User: How can a nanobody grip a helical surface that mixes acidic side chains with exposed hydrophobic ones? The target is a cytoplasmic protein from Corynebacterium mastitidis.

Target sequence: MGIDHHRLYAETTELSESLPGAEVYSFTPGWEAARVCGKWFMLTTVLKEERIVILKAAPEDAMALRQMYREITTGYHMNKRHWITVRAGGGMSAELLRELVTDSYRAVLGTIPRSRRPLGWERYLA

Starting nanobody: EVQLVESGGGLVRAGGSLRLSCAASLRDFGNSLYLLGWFRQDPGKEREFVAAILNIDGRTSYPDSVKGRFTISKDNARNAVYLQMNNLKPEDTAVYYCAVRRFGAGDPDYYYYWGQGTQVTVSS

Modelled complex:
Amino acid sequence: MGIDHHRLYAETTELSESLPGAEVYSFTPGWEAARVCGKWFMLTTVLKEERIVILKAAPEDAMALRQMYREITTGYHMNKRHWITVRAGGGMSAELLRELVTDSYRAVLGTIPRSRRPLGWERYLA
Amino acid sequence: EVQLVESGGGLVRAGGSLRLSCAASLRDFGNSLYLLGWFRQDPGKEREFVAAILNIDGRTSYPDSVKGRFTISKDNARNAVYLQMNNLKPEDTAVYYCAVRRFGAGDPDYYYYWGQGTQVTVSS
Repeated sequence: MGIDHHRLYAETTELSESLPGAEVYSFTPGWEAARVCGKWFMLTTVLKEERIVILKAAPEDAMALRQMYREITTGYHMNKRHWITVRAGGGMSAELLRELVTDSYRAVLGTIPRSRRPLGWERYLA
Repeated sequence: EVQLVESGGGLVRAGGSLRLSCAASLRDFGNSLYLLGWFRQDPGKEREFVAAILNIDGRTSYPDSVKGRFTISKDNARNAVYLQMNNLKPEDTAVYYCAVRRFGAGDPDYYYYWGQGTQVTVSS
């Protein structure tokens, strides 16, 4: 069962805030982002009355996801090889959304030296 | 640990059918996203993508060369992946590999796991 745009926002922000060392904040009106150790792993805004969520993904993963889901397109305002845009729709389940957010967090966490990673990081880079 | 074991290859006439099976032991994957798939290869050439299925909801992907003829499926209870190949052509002759890719952006150690391969030969 797919999610609607209200759930897309709520699920994304709630999960992002729950991840170790992660912080969701408003950096300009209409835009929110999640960061860990100063690096973004999620951005969200309303574009033409539609909620979008922008997440990091490995290029191969991003390509596969775009082929499989019409709800997933290239990253809005971000590097198109490493970022995807996620929209609500019939193919976008809450379970898939949660895994995509977690994968984006994982990708950013992997770029952070072990000594600077937040407590609990090992659960995500096992 | 990951273990992939293919079966079901063999010799078949053009126009015929085969069903490949892959027994997959994926104990450490938990709730992560991963693709299960099939690739094929002639000696000395790069592996060619044939079919993929996403674990979380069963979405599939195929190249045009096999679309409509090949169907990938999985059986979660048996930890098995299948490739139903119909209307086989001589150009489908290859070694077929079962593969798993665990999703994980930015991790260079994150790569495909491969089976040993099974030969499919399509005679005219």

Reply: It has to cover the greasy patches while giving nearby charges a partner or access to water. All structures and binding effects here are computed, not measured. Numbering is sequential along each chain.

Initially, the binder's L33 and I56 meet the target's L96, while its L35, L54, D57, R59 and S61 gather around the target's M68 and Y69. In CDR3, R101 forms salt bridges to the target's E60 and D61. This design is our first reference, and substitutions always name binder residues.

User: What do R59D, F103L and G104A do together?

Reply: This candidate is predicted to bind far worse, with no reliable pose. In the reference, R59 hydrogen-bonds to the target's M68 backbone, F103 rests on its D61 and L65, and the G104 backbone bonds to that D61. Aspartate cannot donate arginine's hydrogen bond, and alanine may crowd the loop, but the effects cannot be separated.

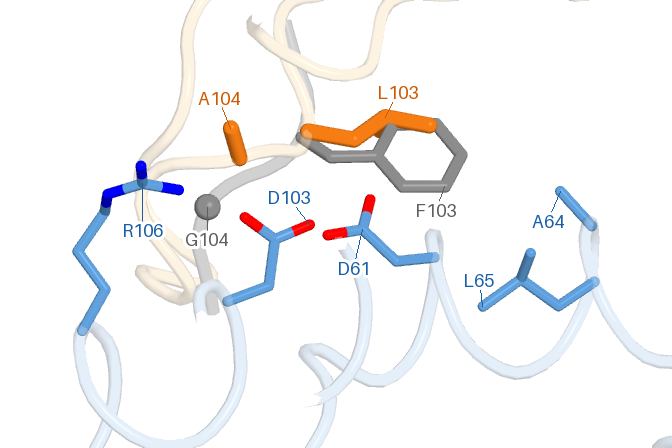
F103L and G104A overlaid on the reference pose near target D61 and L65, with old side chains gray, new ones orange and target residues blue. These views use one predicted model apiece and draw its polar contacts as dashes; only those that persist from model to model count as bonds in the text.

User: And R59Q with F103W?

Reply: Predicted binding is far worse, and the placement is uncertain. Glutamine shortens the reach toward the target's M68 backbone, while tryptophan may be too bulky beside its L65.

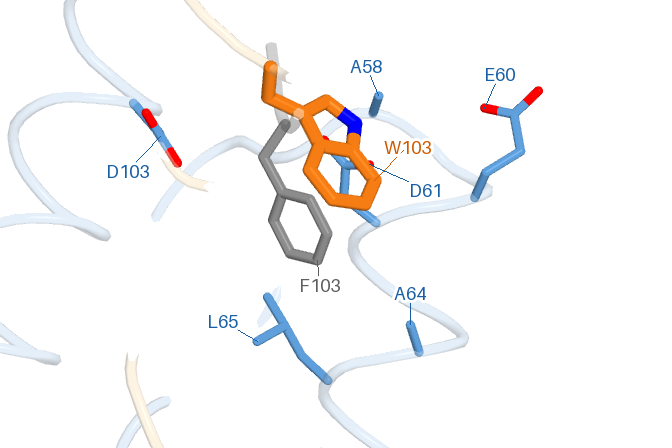
F103W overlaid on the reference pose near target D61, A64 and L65.

User: What about S61R and A105G?

Reply: The pair is predicted to bind better and becomes the reference. In CDR2, serine touches only the target's M68, whereas arginine lies along A64, Q67 and M68 and hydrogen-bonds to Q67. Glycine gives up alanine's packing on the target's A57 and A58 and only grazes A107 and its neighbors. The wider CDR2 contact plausibly explains the gain.

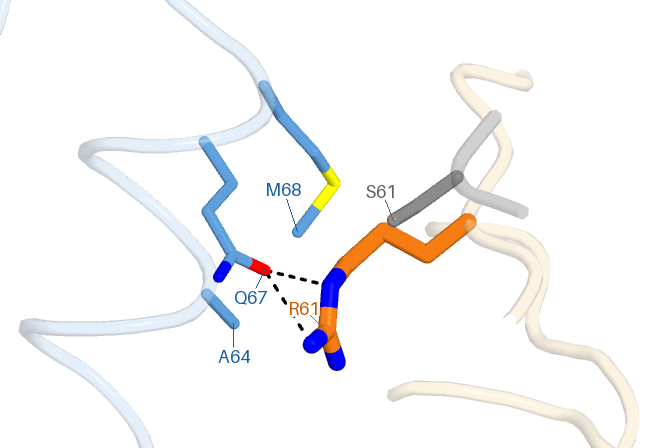
S61R beside target A64, Q67 and M68.

User: How do R59H and G104E fare?

Reply: They are predicted to bind far worse, without a dependable pose. Histidine may fall short of the target's M68 backbone, and glutamate brings negative charge to a position that bonds to the target's acidic D61.

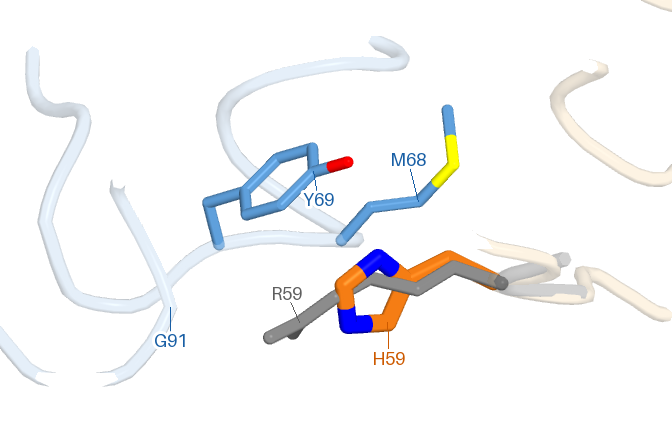
R59H overlaid on the reference pose near target M68 and Y69.

User: What happens with S32G and D109E?

Reply: Predicted binding improves, so both are carried forward. CDR1 position 32 only brushes the target's E99 before and after, and CDR3 position 109 has no lasting contact either way. The contacts do not explain this gain.

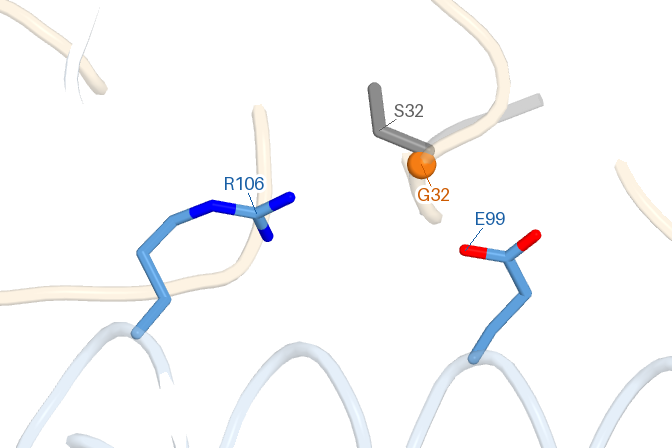
S32G near target E99 and R106.

User: And N31Q with F103I?

Reply: This candidate is predicted to bind worse. Neither residue at CDR1 position 31 engages the target steadily. Isoleucine keeps phenylalanine's contact with the target's D61 but loses L65, perhaps because its branched shape reaches less far. New packing of the binder's Y110 on the target's E60 apparently does not compensate.

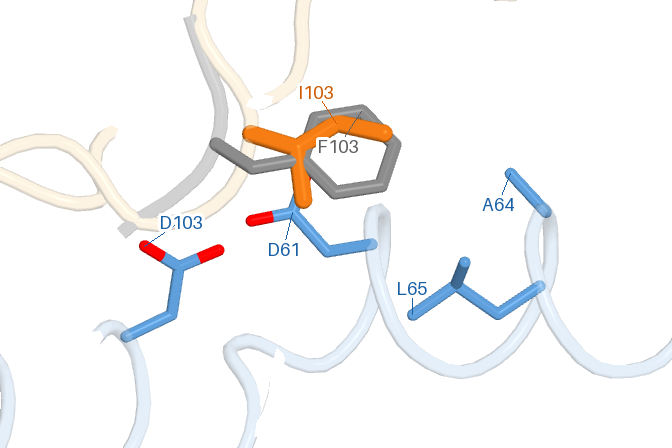
F103I near target D61 and L65.

User: What about D28G, N31G and F103L?

Reply: Together they are predicted to bind better, making a new reference. Leucine retains contact with both D61 and L65 on the target, so an aromatic ring seems unnecessary here. Neither CDR1 position makes steady contact before or after. The glycines might relax the loop, but no single substitution can take the credit.

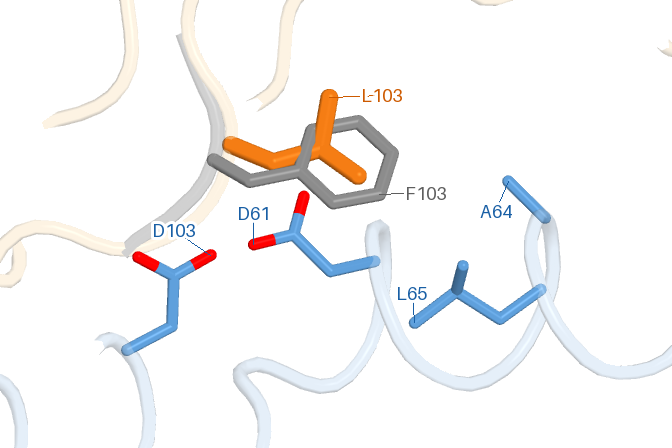
F103L near target D61 and L65.

User: How about D57F and G105D?

Reply: The pair is predicted to bind far worse, and no trustworthy pose emerges. Phenylalanine cannot reproduce the hydrogen bond from the binder's D57 to the target's Y69. Aspartate replaces a glycine that grazes the target's D103, so repulsion may contribute.

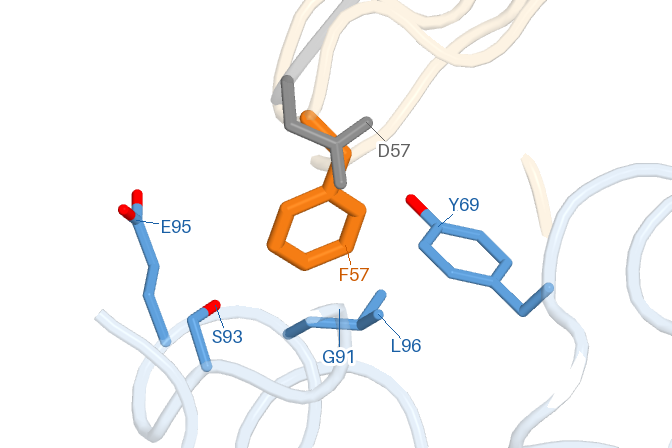
D57F overlaid on the reference pose near target Y69, E95 and L96.

User: What do R101H and L103N do?

Reply: Binding is expected to be far worse, with the pose unresolved. Short, mostly neutral histidine is a poor stand-in for arginine's salt bridges to the target's E60 and D61. Asparagine also puts a polar group where leucine covers the target's L65.

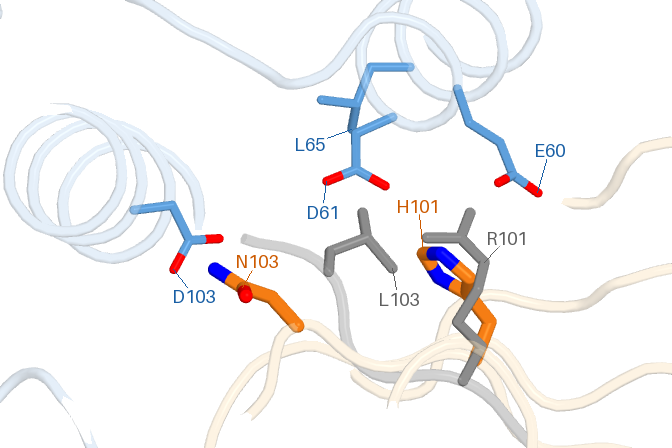
R101H and L103N overlaid on the reference pose near target E60, D61 and L65.

User: And R101P with G106N?

Reply: This candidate is predicted to bind far worse. Proline loses the salt bridges, and asparagine loses glycine's faint contact with the target's A107. The nanobody also shifts, pulling its L35 off the target's M68, and its L54 and D57 off Y69. Changes in CDR3 thus seem able to unsettle the other loops' grip.

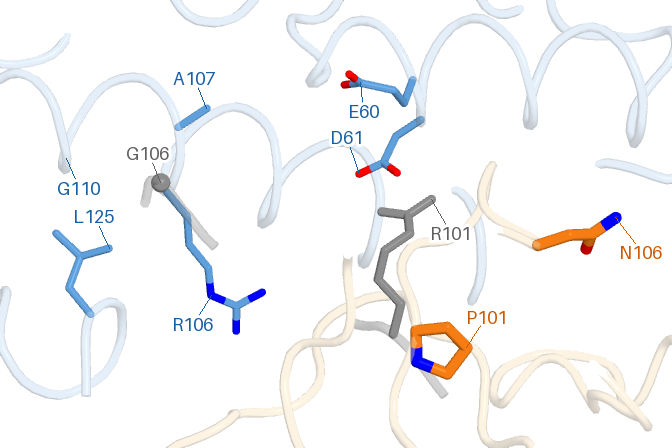
R101P and G106N with target E60, D61 and A107.

User: What about L33F and G106A?

Reply: The prediction is far worse binding, with no convincing placement. The binder's L33 nestles against the target's L96, E99 and L100, where a rigid ring may not fit. Alanine could also constrain CDR3 near the target's A107.

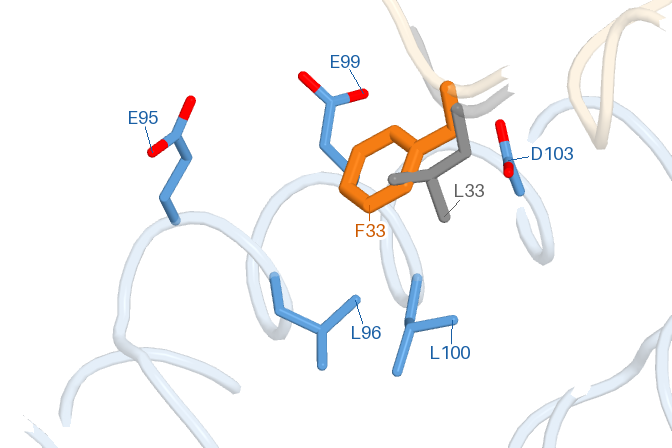
L33F overlaid on the reference pose near target L96, E99 and L100.

User: How do L35Y, G106L and Y112M fare?

Reply: They are predicted to bind far worse. Tyrosine at 35 loses the packing on the target's M68, and methionine at 112 loses a hydrogen bond to its E60. The new leucine reaches the target's R106, L109, W121 and L125, and the binder's R102 meets the target's A126. Those additions apparently cannot offset the losses at the original site.

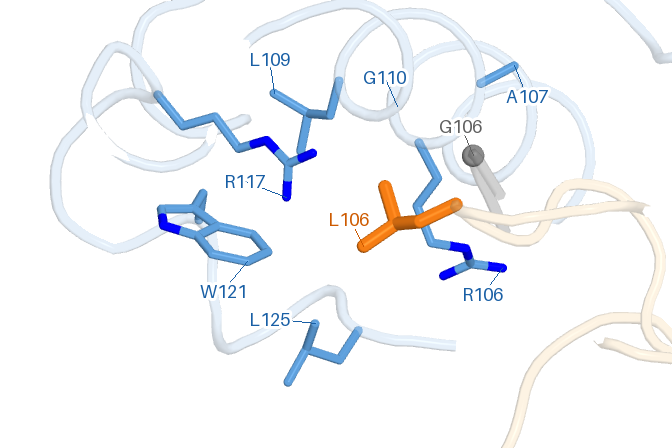
G106L near target R106, L109, W121 and L125.

User: And R61Y with G105A?

Reply: This pair is predicted to bind better and takes over as the reference. Tyrosine covers the target's A64, Q67 and M68 as arginine does, but without the hydrogen bond to Q67, suggesting that coverage matters more than that bond. Alanine restores the starting residue at 105, now without steady contact, though an effect on loop shape remains possible.

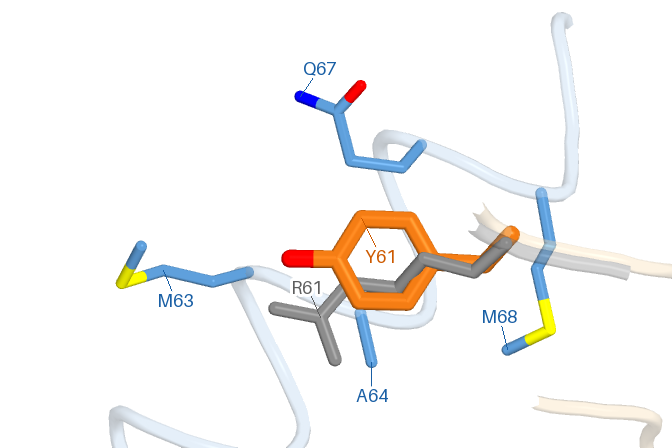
R61Y beside target A64, Q67 and M68.

User: What happens with L36F and Y61S?

Reply: Predicted binding becomes far worse. Serine hydrogen-bonds to the target's Q67 and touches M68, but no longer packs on A64 or Q67, which again points to coverage. Position 36 makes no steady target contact with either residue, though phenylalanine could disturb the nanobody's own packing.

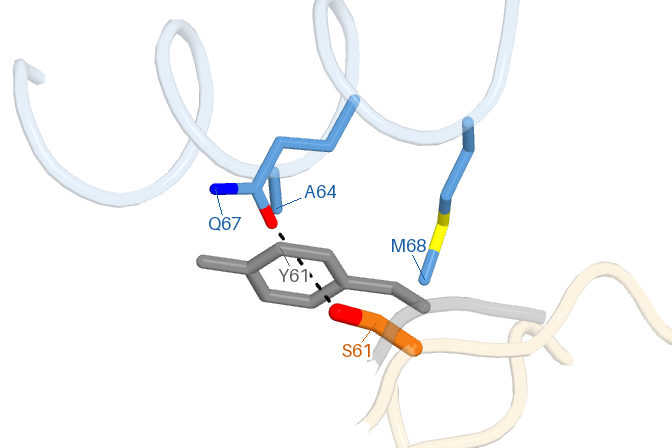
Y61S beside target A64, Q67 and M68.

User: How about L33V and L103I?

Reply: The candidate is predicted to bind far worse and lacks a reliable pose. The binder's L33 rests on the target's L96 and E99, and its L103 on the target's D61 and L65. Both replacements stay hydrophobic but branch nearer the backbone, so shape probably matters.

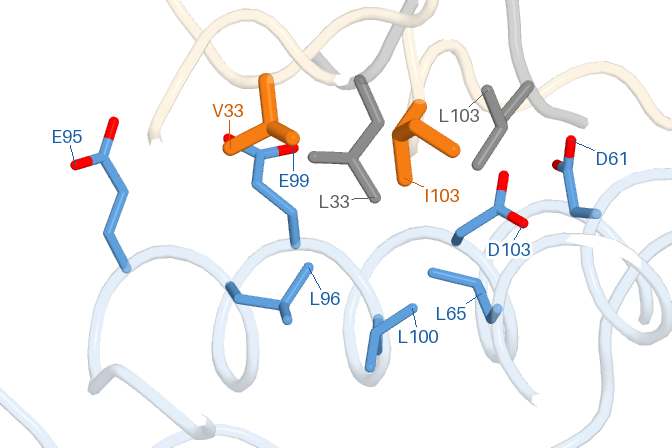
L33V and L103I with target D61, L65, L96 and E99.

User: And L54E with R59T?

Reply: These are predicted to bind far worse, with no credible pose. Both original residues pack on the target's M68 and Y69. Glutamate would put charge against that hydrophobic patch, and threonine is probably too short for arginine's backbone hydrogen bond.

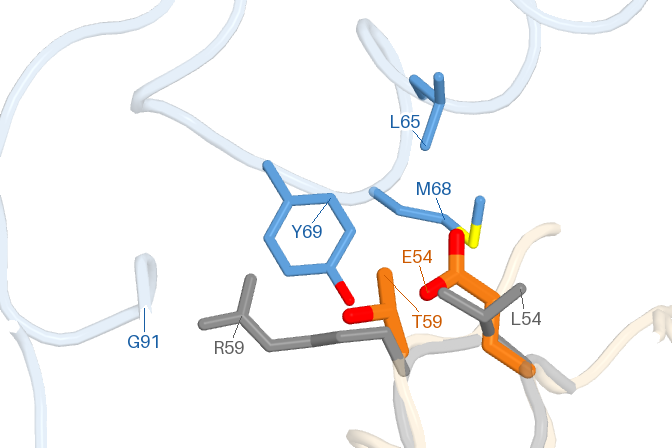
L54E and R59T overlaid on the reference pose near target M68 and Y69.

User: Which design is best overall?

Reply: The one reached with R61Y and G105A, which is predicted to bind far better than the start, with a confidently modelled interface. Its net substitutions are D28G, N31G, S32G, S61Y, F103L and D109E.

Final sequence: EVQLVESGGGLVRAGGSLRLSCAASLRGFGGGLYLLGWFRQDPGKEREFVAAILNIDGRTYYPDSVKGRFTISKDNARNAVYLQMNNLKPEDTAVYYCAVRRLGAGDPEYYYYWGQGTQVTVSS

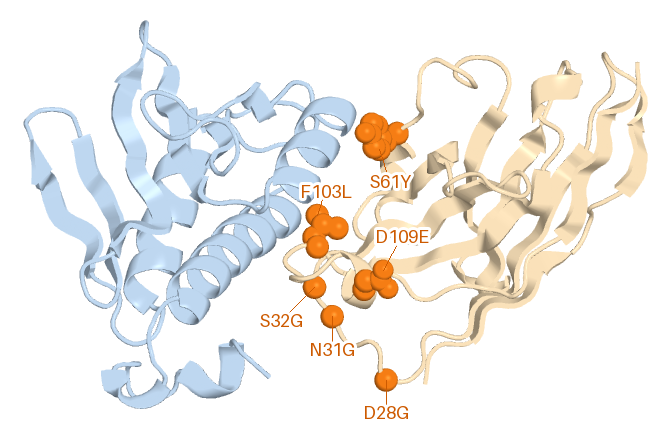
The final complex, with the target pale blue, the binder pale orange and side chains that differ from the start as orange spheres.

User: So what does this target want from a binder?

Reply: The predictions favor hydrophobic cover with well-placed polar anchors, though every candidate combines substitutions, so individual roles are inferred. Around the target's M68 and Y69, they favor binder leucines at 35 and 54, with D57 and R59 supplying hydrogen bonds. A large side chain at binder position 61, especially tyrosine, spans the target's A64, Q67 and M68. The binder's L33 and I56 cover the target's L96.

In CDR3, they favor positive R101 and the G104 backbone against the target's D61, with leucine at 103 reaching the target's L65. They disfavor replacing the binder's R59 or R101, enlarging its G104 or G106, putting branches close to the backbone at its positions 33 and 103, and adding negative charge beside the target's acidic or hydrophobic patches.